# A nanobody against a DUF302 domain-containing protein

An aspartate, flanked in sequence by an arginine and a lysine, stands out on the last helix of the target, a DUF302 domain-containing protein from Gammaproteobacteria. The site spans this helix, the chain's end and the N-terminal strand.

Target sequence: MYEFNLTLDLPFEQALEKVREALMSEHLGIVSEVDVQAIFKAKMDKDIPPYRILGACNPKLADRVLSVEPNAGTLLPCNLVLRDAGDDKTVVSFMDPVAVLGLSESAEVRAVAEEARDKLQRVVAGLGG

Starting nanobody: QVQLQESGGGLVQAGGSLRLSCAASERLNDRGYMGWFRQAPGREREFLAQILWSSGSAYYAESVKDRTTISRDNAKNTVYLEMNNLNADDTGIYFCAAWQISNGRTGNIKFYWGQGTQVTVSS

A model of the two together, with the target as the first chain:
Amino acid sequence: MYEFNLTLDLPFEQALEKVREALMSEHLGIVSEVDVQAIFKAKMDKDIPPYRILGACNPKLADRVLSVEPNAGTLLPCNLVLRDAGDDKTVVSFMDPVAVLGLSESAEVRAVAEEARDKLQRVVAGLGG
Amino acid sequence: QVQLQESGGGLVQAGGSLRLSCAASERLNDRGYMGWFRQAPGREREFLAQILWSSGSAYYAESVKDRTTISRDNAKNTVYLEMNNLNADDTGIYFCAAWQISNGRTGNIKFYWGQGTQVTVSS
């Protein structure tokens, strides 16, 4: 499976702030953000619950990947999704770096993928605790 | 589903060591983690260590990594925490946790928590 996820018992904006803090504590910077709710409203006049895509990046891990496989940037950054699930709950879904970067046959890229997954699982542990 | 039982808490002298164990009621899958947290009075729960069940690969919080070891016994579905050179700041409730990526239609992660075990460091 290409992702792993958990449900937070928090409304969307509170969950977003908690996720930002958890990523920061693991030295994962947000390098991109897509507000799908706003885009769908603006482009199609469609109302959806809050849905946000964040690109999380650790520059040193990214450098190791790109240094050996420049086109692997098509598999970066580590995207995650926050989406309102109703009832004051928010789902946080992370790209699984082992599944995605495992498309590379490079031993170094696969090693970075394992480190990235362990880092994201520490983020998960902080959010679940 | 997964039930966790901590043991090994109690009163410890400053400068001493603790050794905690946590037995899981069933085997984790190959994407499972176990870990240890603690909560001192009036503070938020603090991550200490985690271990990837399949490989035994461990990670430690920076504040305790120089005196802490997490390990596992696959046959007993048990994780251990050893911490040396204890001081009064180590007093608190120590929690075992397990989490794993499900094998279902999504990568849903479920957290399981033990009830906690009290560790008190006396001077």

Every structure here is modelled, and each change in binding reflects how a structure prediction rates the variant's interface, not a measurement. Residues are numbered sequentially along each chain, without an antibody scheme.

At the start, the binder's CDR1 and CDR2 face the target helix around D118 and R122, while CDR3 runs along the strand at E3 to N5 and reaches V124 and A125. Each trial is compared with the parent sequence, the best design so far.

## 1. T106V and F111L

In the binder's CDR3, T106 grazes target M1, E3 and N5, and F111 rests against V124, A125 and G128. With both swaps, the design is predicted to bind worse and is not carried forward. The model cannot place it confidently. Leucine may cover the helix end less well than a ring, but either swap could be responsible.

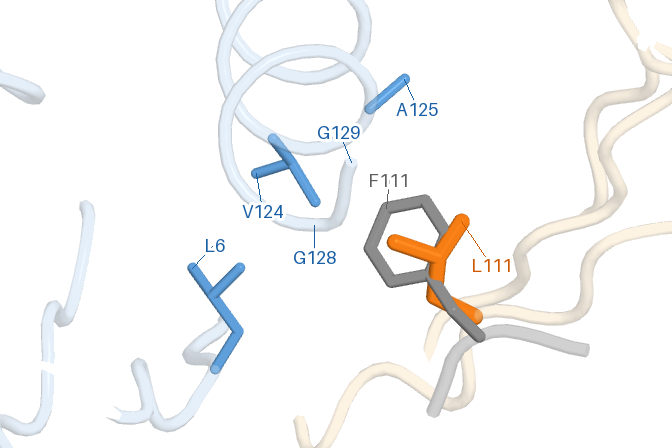
F111L near target V124, A125 and G128, with the old side chain gray, the new one orange and target residues blue. Dashes in these pictures mark polar contacts in a single prediction; the text counts only contacts that most of the models share.

## 2. Y59M

Y59, in CDR2, lies against target R122. Methionine here is predicted to boost binding, and the variant becomes the parent sequence. M59 touches D118 and K119 as well as R122, while binder Q50 and S57 gain hydrogen bonds to the backbone of D118 and to D118, respectively. The flexible side chain probably fits along the hydrocarbon stems of these charged residues and lets CDR2 settle closer.

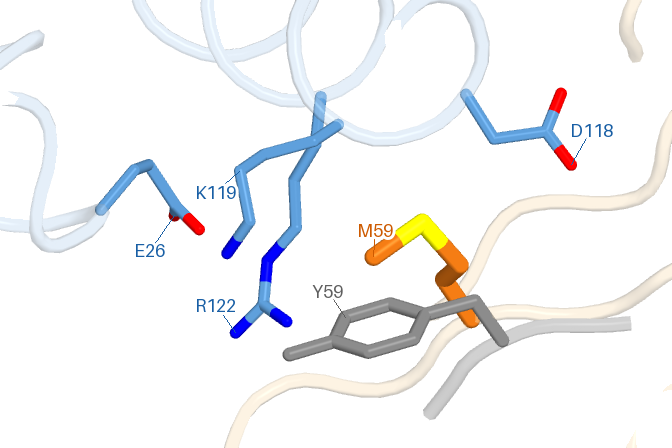
Y59M with target E26, D118, K119 and R122.

## 3. S57N and G107V

Binder S57 hydrogen-bonds to target D118. G107, in CDR3, uses its backbone to bond with E3 and with the backbone of N5. The double swap is expected to be a much weaker binder and is dropped. No reliable pose emerges. A branched valine could disturb the strand pairing, though the change at 57 may also contribute.

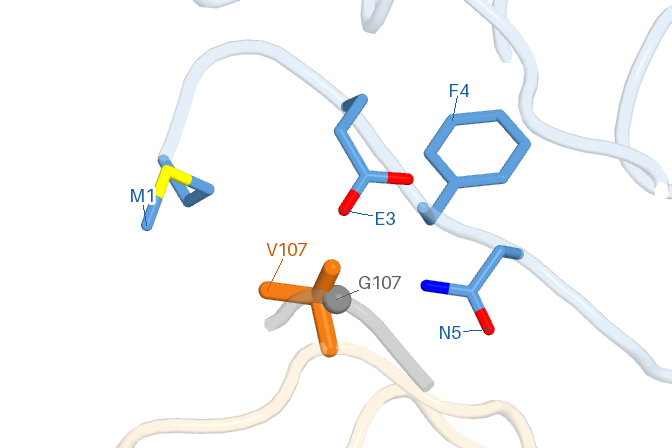
G107V beside target M1, E3, F4 and N5.

## 4. G107H and F111T

These swaps replace the binder's strand-pairing glycine and the ring over target V124, A125 and G128. The result is a far poorer predicted binder, so the parent sequence stays. Its placement is uncertain. Added bulk at 107 and lost nonpolar surface at 111 are both plausible causes.

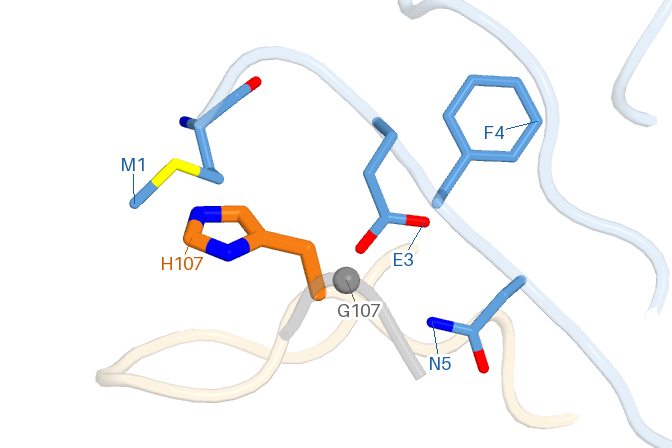
G107H beside target M1, E3, F4 and N5.

## 5. Q50L

Q50, in CDR2, bonds to the backbone of target D118 and leans on R122. With leucine, predicted binding is about the same, and glutamine is kept. L50 retains the R122 contact without the hydrogen bond, suggesting that the bond is dispensable or that nonpolar packing compensates.

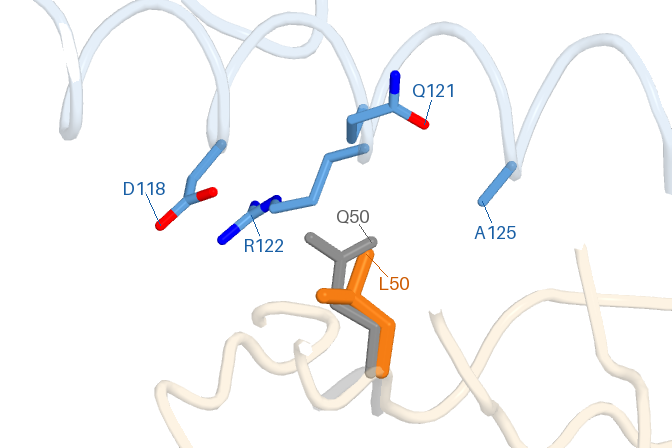
Q50L with target D118, Q121, R122 and A125.

## 6. L52N and F111W

L52, in CDR2, only brushes target R117 and D118, while F111 covers V124, A125 and G128. This pair is predicted to bind far better and becomes the parent sequence. N52 hydrogen-bonds to D118, W111 extends its reach to G129, and binder Y33 now also presses against D118. An amide suits a carboxylate, and a broad ring suits a surface of small residues, but this trial cannot divide the credit.

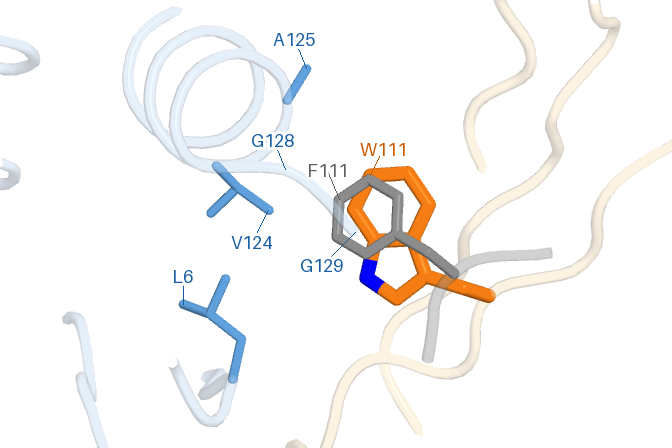
F111W with target L6, V124, A125, G128 and G129.

## 7. Y33L

Y33, in CDR1, hydrogen-bonds to target D118 and lies against D118 and Q121. The swap is predicted to diminish binding sharply and is discarded. The model finds no convincing arrangement for the complex. Leucine lacks both the hydroxyl and the flat ring, which probably work together here.

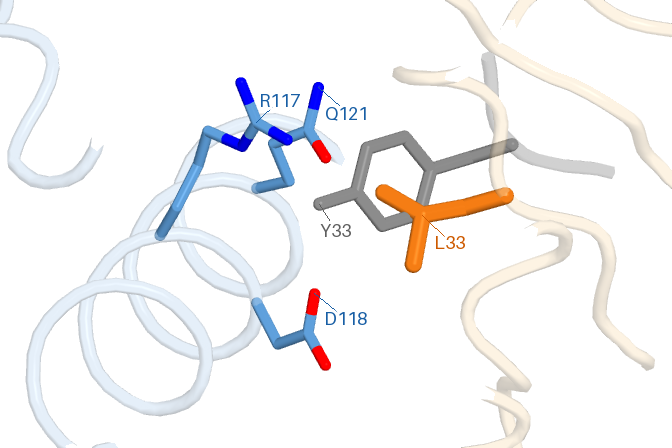
Y33L with target R117, D118 and Q121.

## 8. T106S and N108E

In the parent sequence's CDR3, T106 skims target M1, E3 and N5, and N108 now makes only light contact with N5. The variant is expected to be a stronger binder and takes over as the parent sequence. S106 hydrogen-bonds to N5, while E108 remains peripheral. Losing threonine's methyl may let the hydroxyl turn toward N5, although neither swap is tested alone.

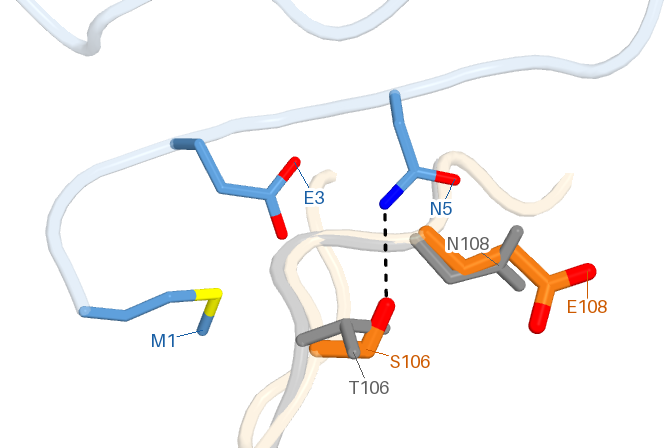
T106S and N108E with target M1, E3 and N5.

## 9. G104T and E108F

Both CDR3 residues sit at the margin, G104 just reaching target M1 and E108 just reaching N5. The design is a poorer predicted binder and is set aside. T104 has no consistent contact, and F108 still only grazes N5. Binder framework residues F37, R45 and W113 lose their contacts with G129, a distant effect that the local contacts do not explain.

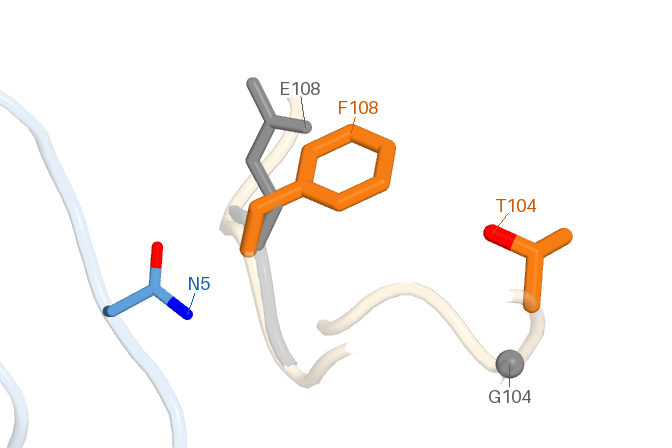
E108F and G104T, with target N5 drawn.

## 10. Y33A and I109T

Binder Y33 engages target D118 and Q121. I109, in CDR3, nestles against F4, N5 and V124 and pairs with the N5 backbone. Together the swaps are predicted to bind much worse, and neither is kept.

A33 makes no lasting contact. T109 keeps the backbone pairing and V124 and bonds to Q121, but no longer packs against F4 or N5. Binder R31 gains a salt bridge to target D96 while approaching the like-charged R117, and W99 gains packing on Q121, but F37 and R45 lose their hold near the target's C-terminus. The new contacts apparently cannot make up for those lost.

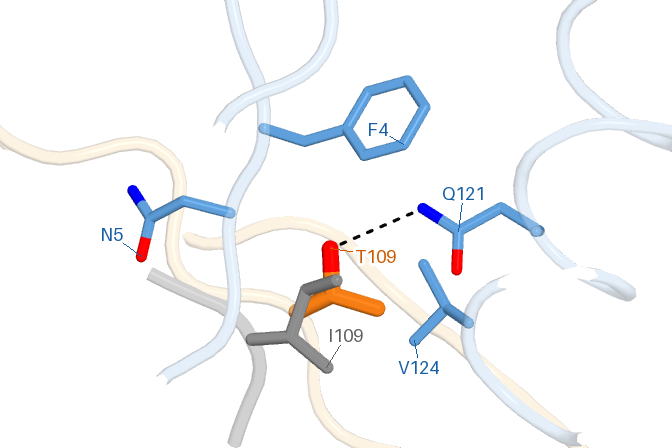
I109T with target F4, N5, Q121 and V124.

## 11. G107K

Here the binder's G107, whose backbone bonds to target E3 and N5, changes alone. Lysine is predicted to diminish binding greatly, so glycine stays. K107 touches M1 and E3 and still pairs with N5, but the backbone bond to E3 disappears, as do the S106 bond to N5 and the F37 contact with G129. Even with an acidic residue nearby, a side chain here seems to push the loop out of position.

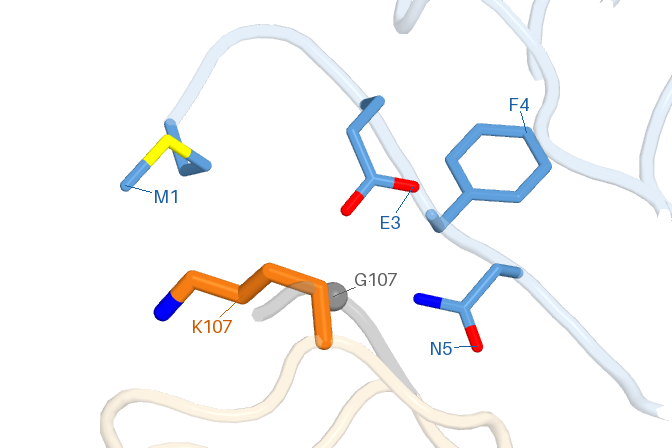
G107K beside target M1, E3, F4 and N5.

## 12. N52L and G107S

Binder N52 hydrogen-bonds to target D118, and G107 holds the strand at E3 and N5. This variant is expected to be a far weaker binder and is dropped. It has no dependable pose. Even serine may be too large at 107, but the simultaneous loss of the amide at 52 leaves that open.

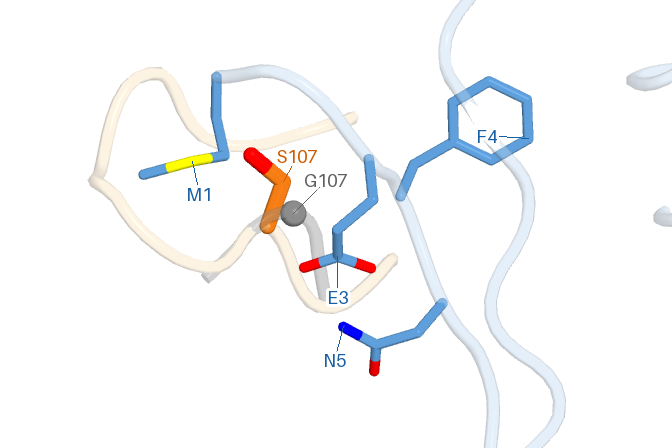
G107S beside target M1, E3, F4 and N5.

## 13. Y33W

The binder's tyrosine bonds to target D118 and rests on D118 and Q121. With tryptophan, the design is predicted to bind worse, and the parent sequence stands. W33 still bonds to D118 and lies against R117 and Q121, but F37 and R45 lose G129. An aromatic donor appears to preserve part of tyrosine's role, while the larger ring may shift the binder.

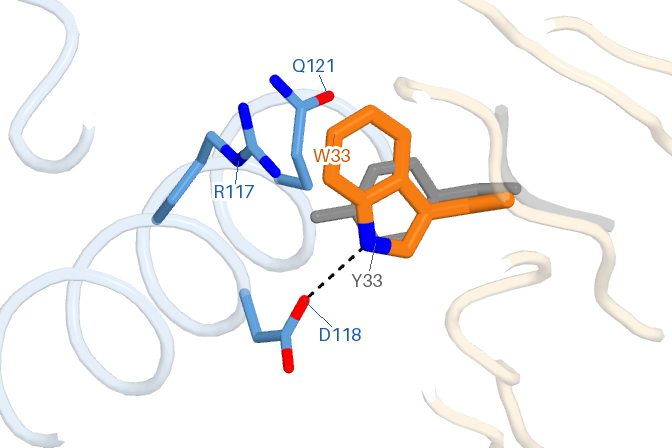
Y33W with target R117, D118 and Q121.

## 14. N52L and E108N

Both swaps restore starting residues, replacing binder N52, bonded to target D118, and E108, lightly touching N5. The result is a much poorer predicted binder and is not kept. L52 merely brushes R117 and D118, Y33 loses its packing on D118, and F37 loses G129. N108 is as marginal as E108, so the missing bond at 52 is the likelier cause.

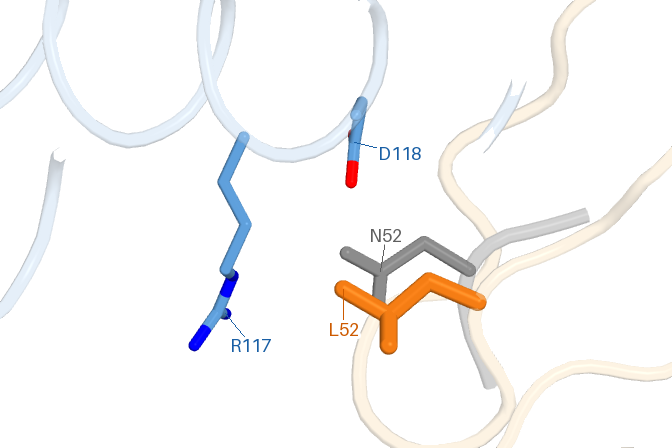
N52L with target R117 and D118.

## 15. N52V

This swap changes only the binder asparagine that bonds to target D118. Valine is predicted to bind far worse, so asparagine remains. V52 touches D118 but cannot hydrogen-bond through its side chain. Binder S57 also loses its bond to D118, and F37 and R45 lose G129. As with leucine, a nonpolar group seems a poor partner for the carboxylate.

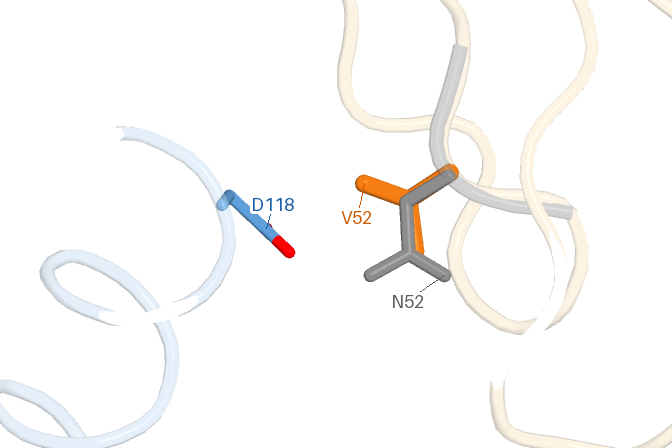
N52V with target D118.

## 16. Y33V and G107P

Binder Y33 contacts target D118 and Q121, and the G107 backbone bonds to E3 and N5. The pair is predicted to diminish binding severely and is discarded. The model gives no trustworthy pose. Valine lacks tyrosine's ring and hydroxyl, and proline has no backbone NH to donate, so either could be enough.

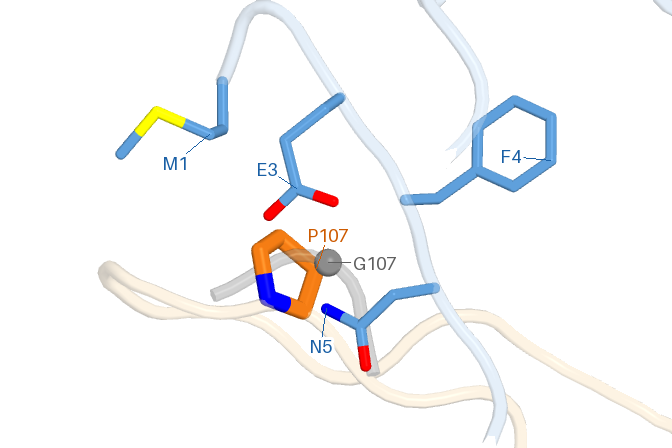
G107P beside target M1, E3, F4 and N5.

## What the target wants from a binder

The best design comes from trial 8 and carries L52N, Y59M, T106S, N108E and F111W. It has a confidently modelled interface and is predicted to bind far better than the start.

Final nanobody: QVQLQESGGGLVQAGGSLRLSCAASERLNDRGYMGWFRQAPGREREFLAQINWSSGSAMYAESVKDRTTISRDNAKNTVYLEMNNLNADDTGIYFCAAWQISNGRSGEIKWYWGQGTQVTVSS

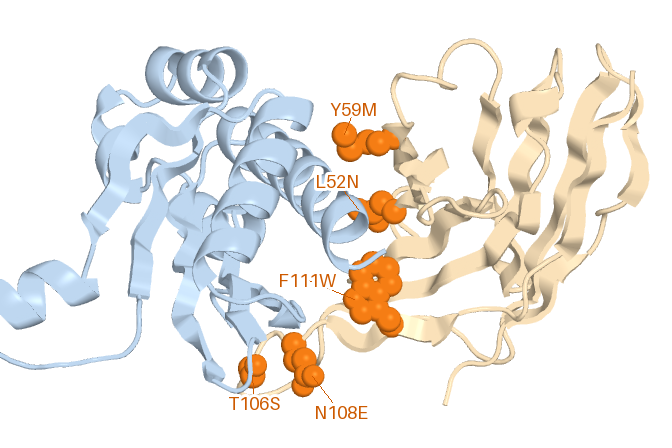
The final complex, with the target pale blue, the binder pale orange and side chains that differ from the start as orange spheres.

Around target D118, the predictions favor hydrogen-bond donors: tyrosine at binder position 33 and asparagine at 52, accompanied by serine at 57. Flexible methionine at 59 suits the neighbouring K119 and R122, while 50 accepts glutamine or leucine.

Along the target strand, they favor glycine at 107 for backbone pairing. The best design also has serine at 106 bonding to N5 and isoleucine at 109 bridging F4 and V124. Over V124 to G129 it places a broad tryptophan at 111, with framework F37, R45 and W113 holding the chain's end. The support for these choices at 106, 109 and 111 comes only from paired swaps.

The predictions argue most clearly against a side chain at 107, a nonpolar residue at 52, and an aliphatic or oversized replacement for Y33.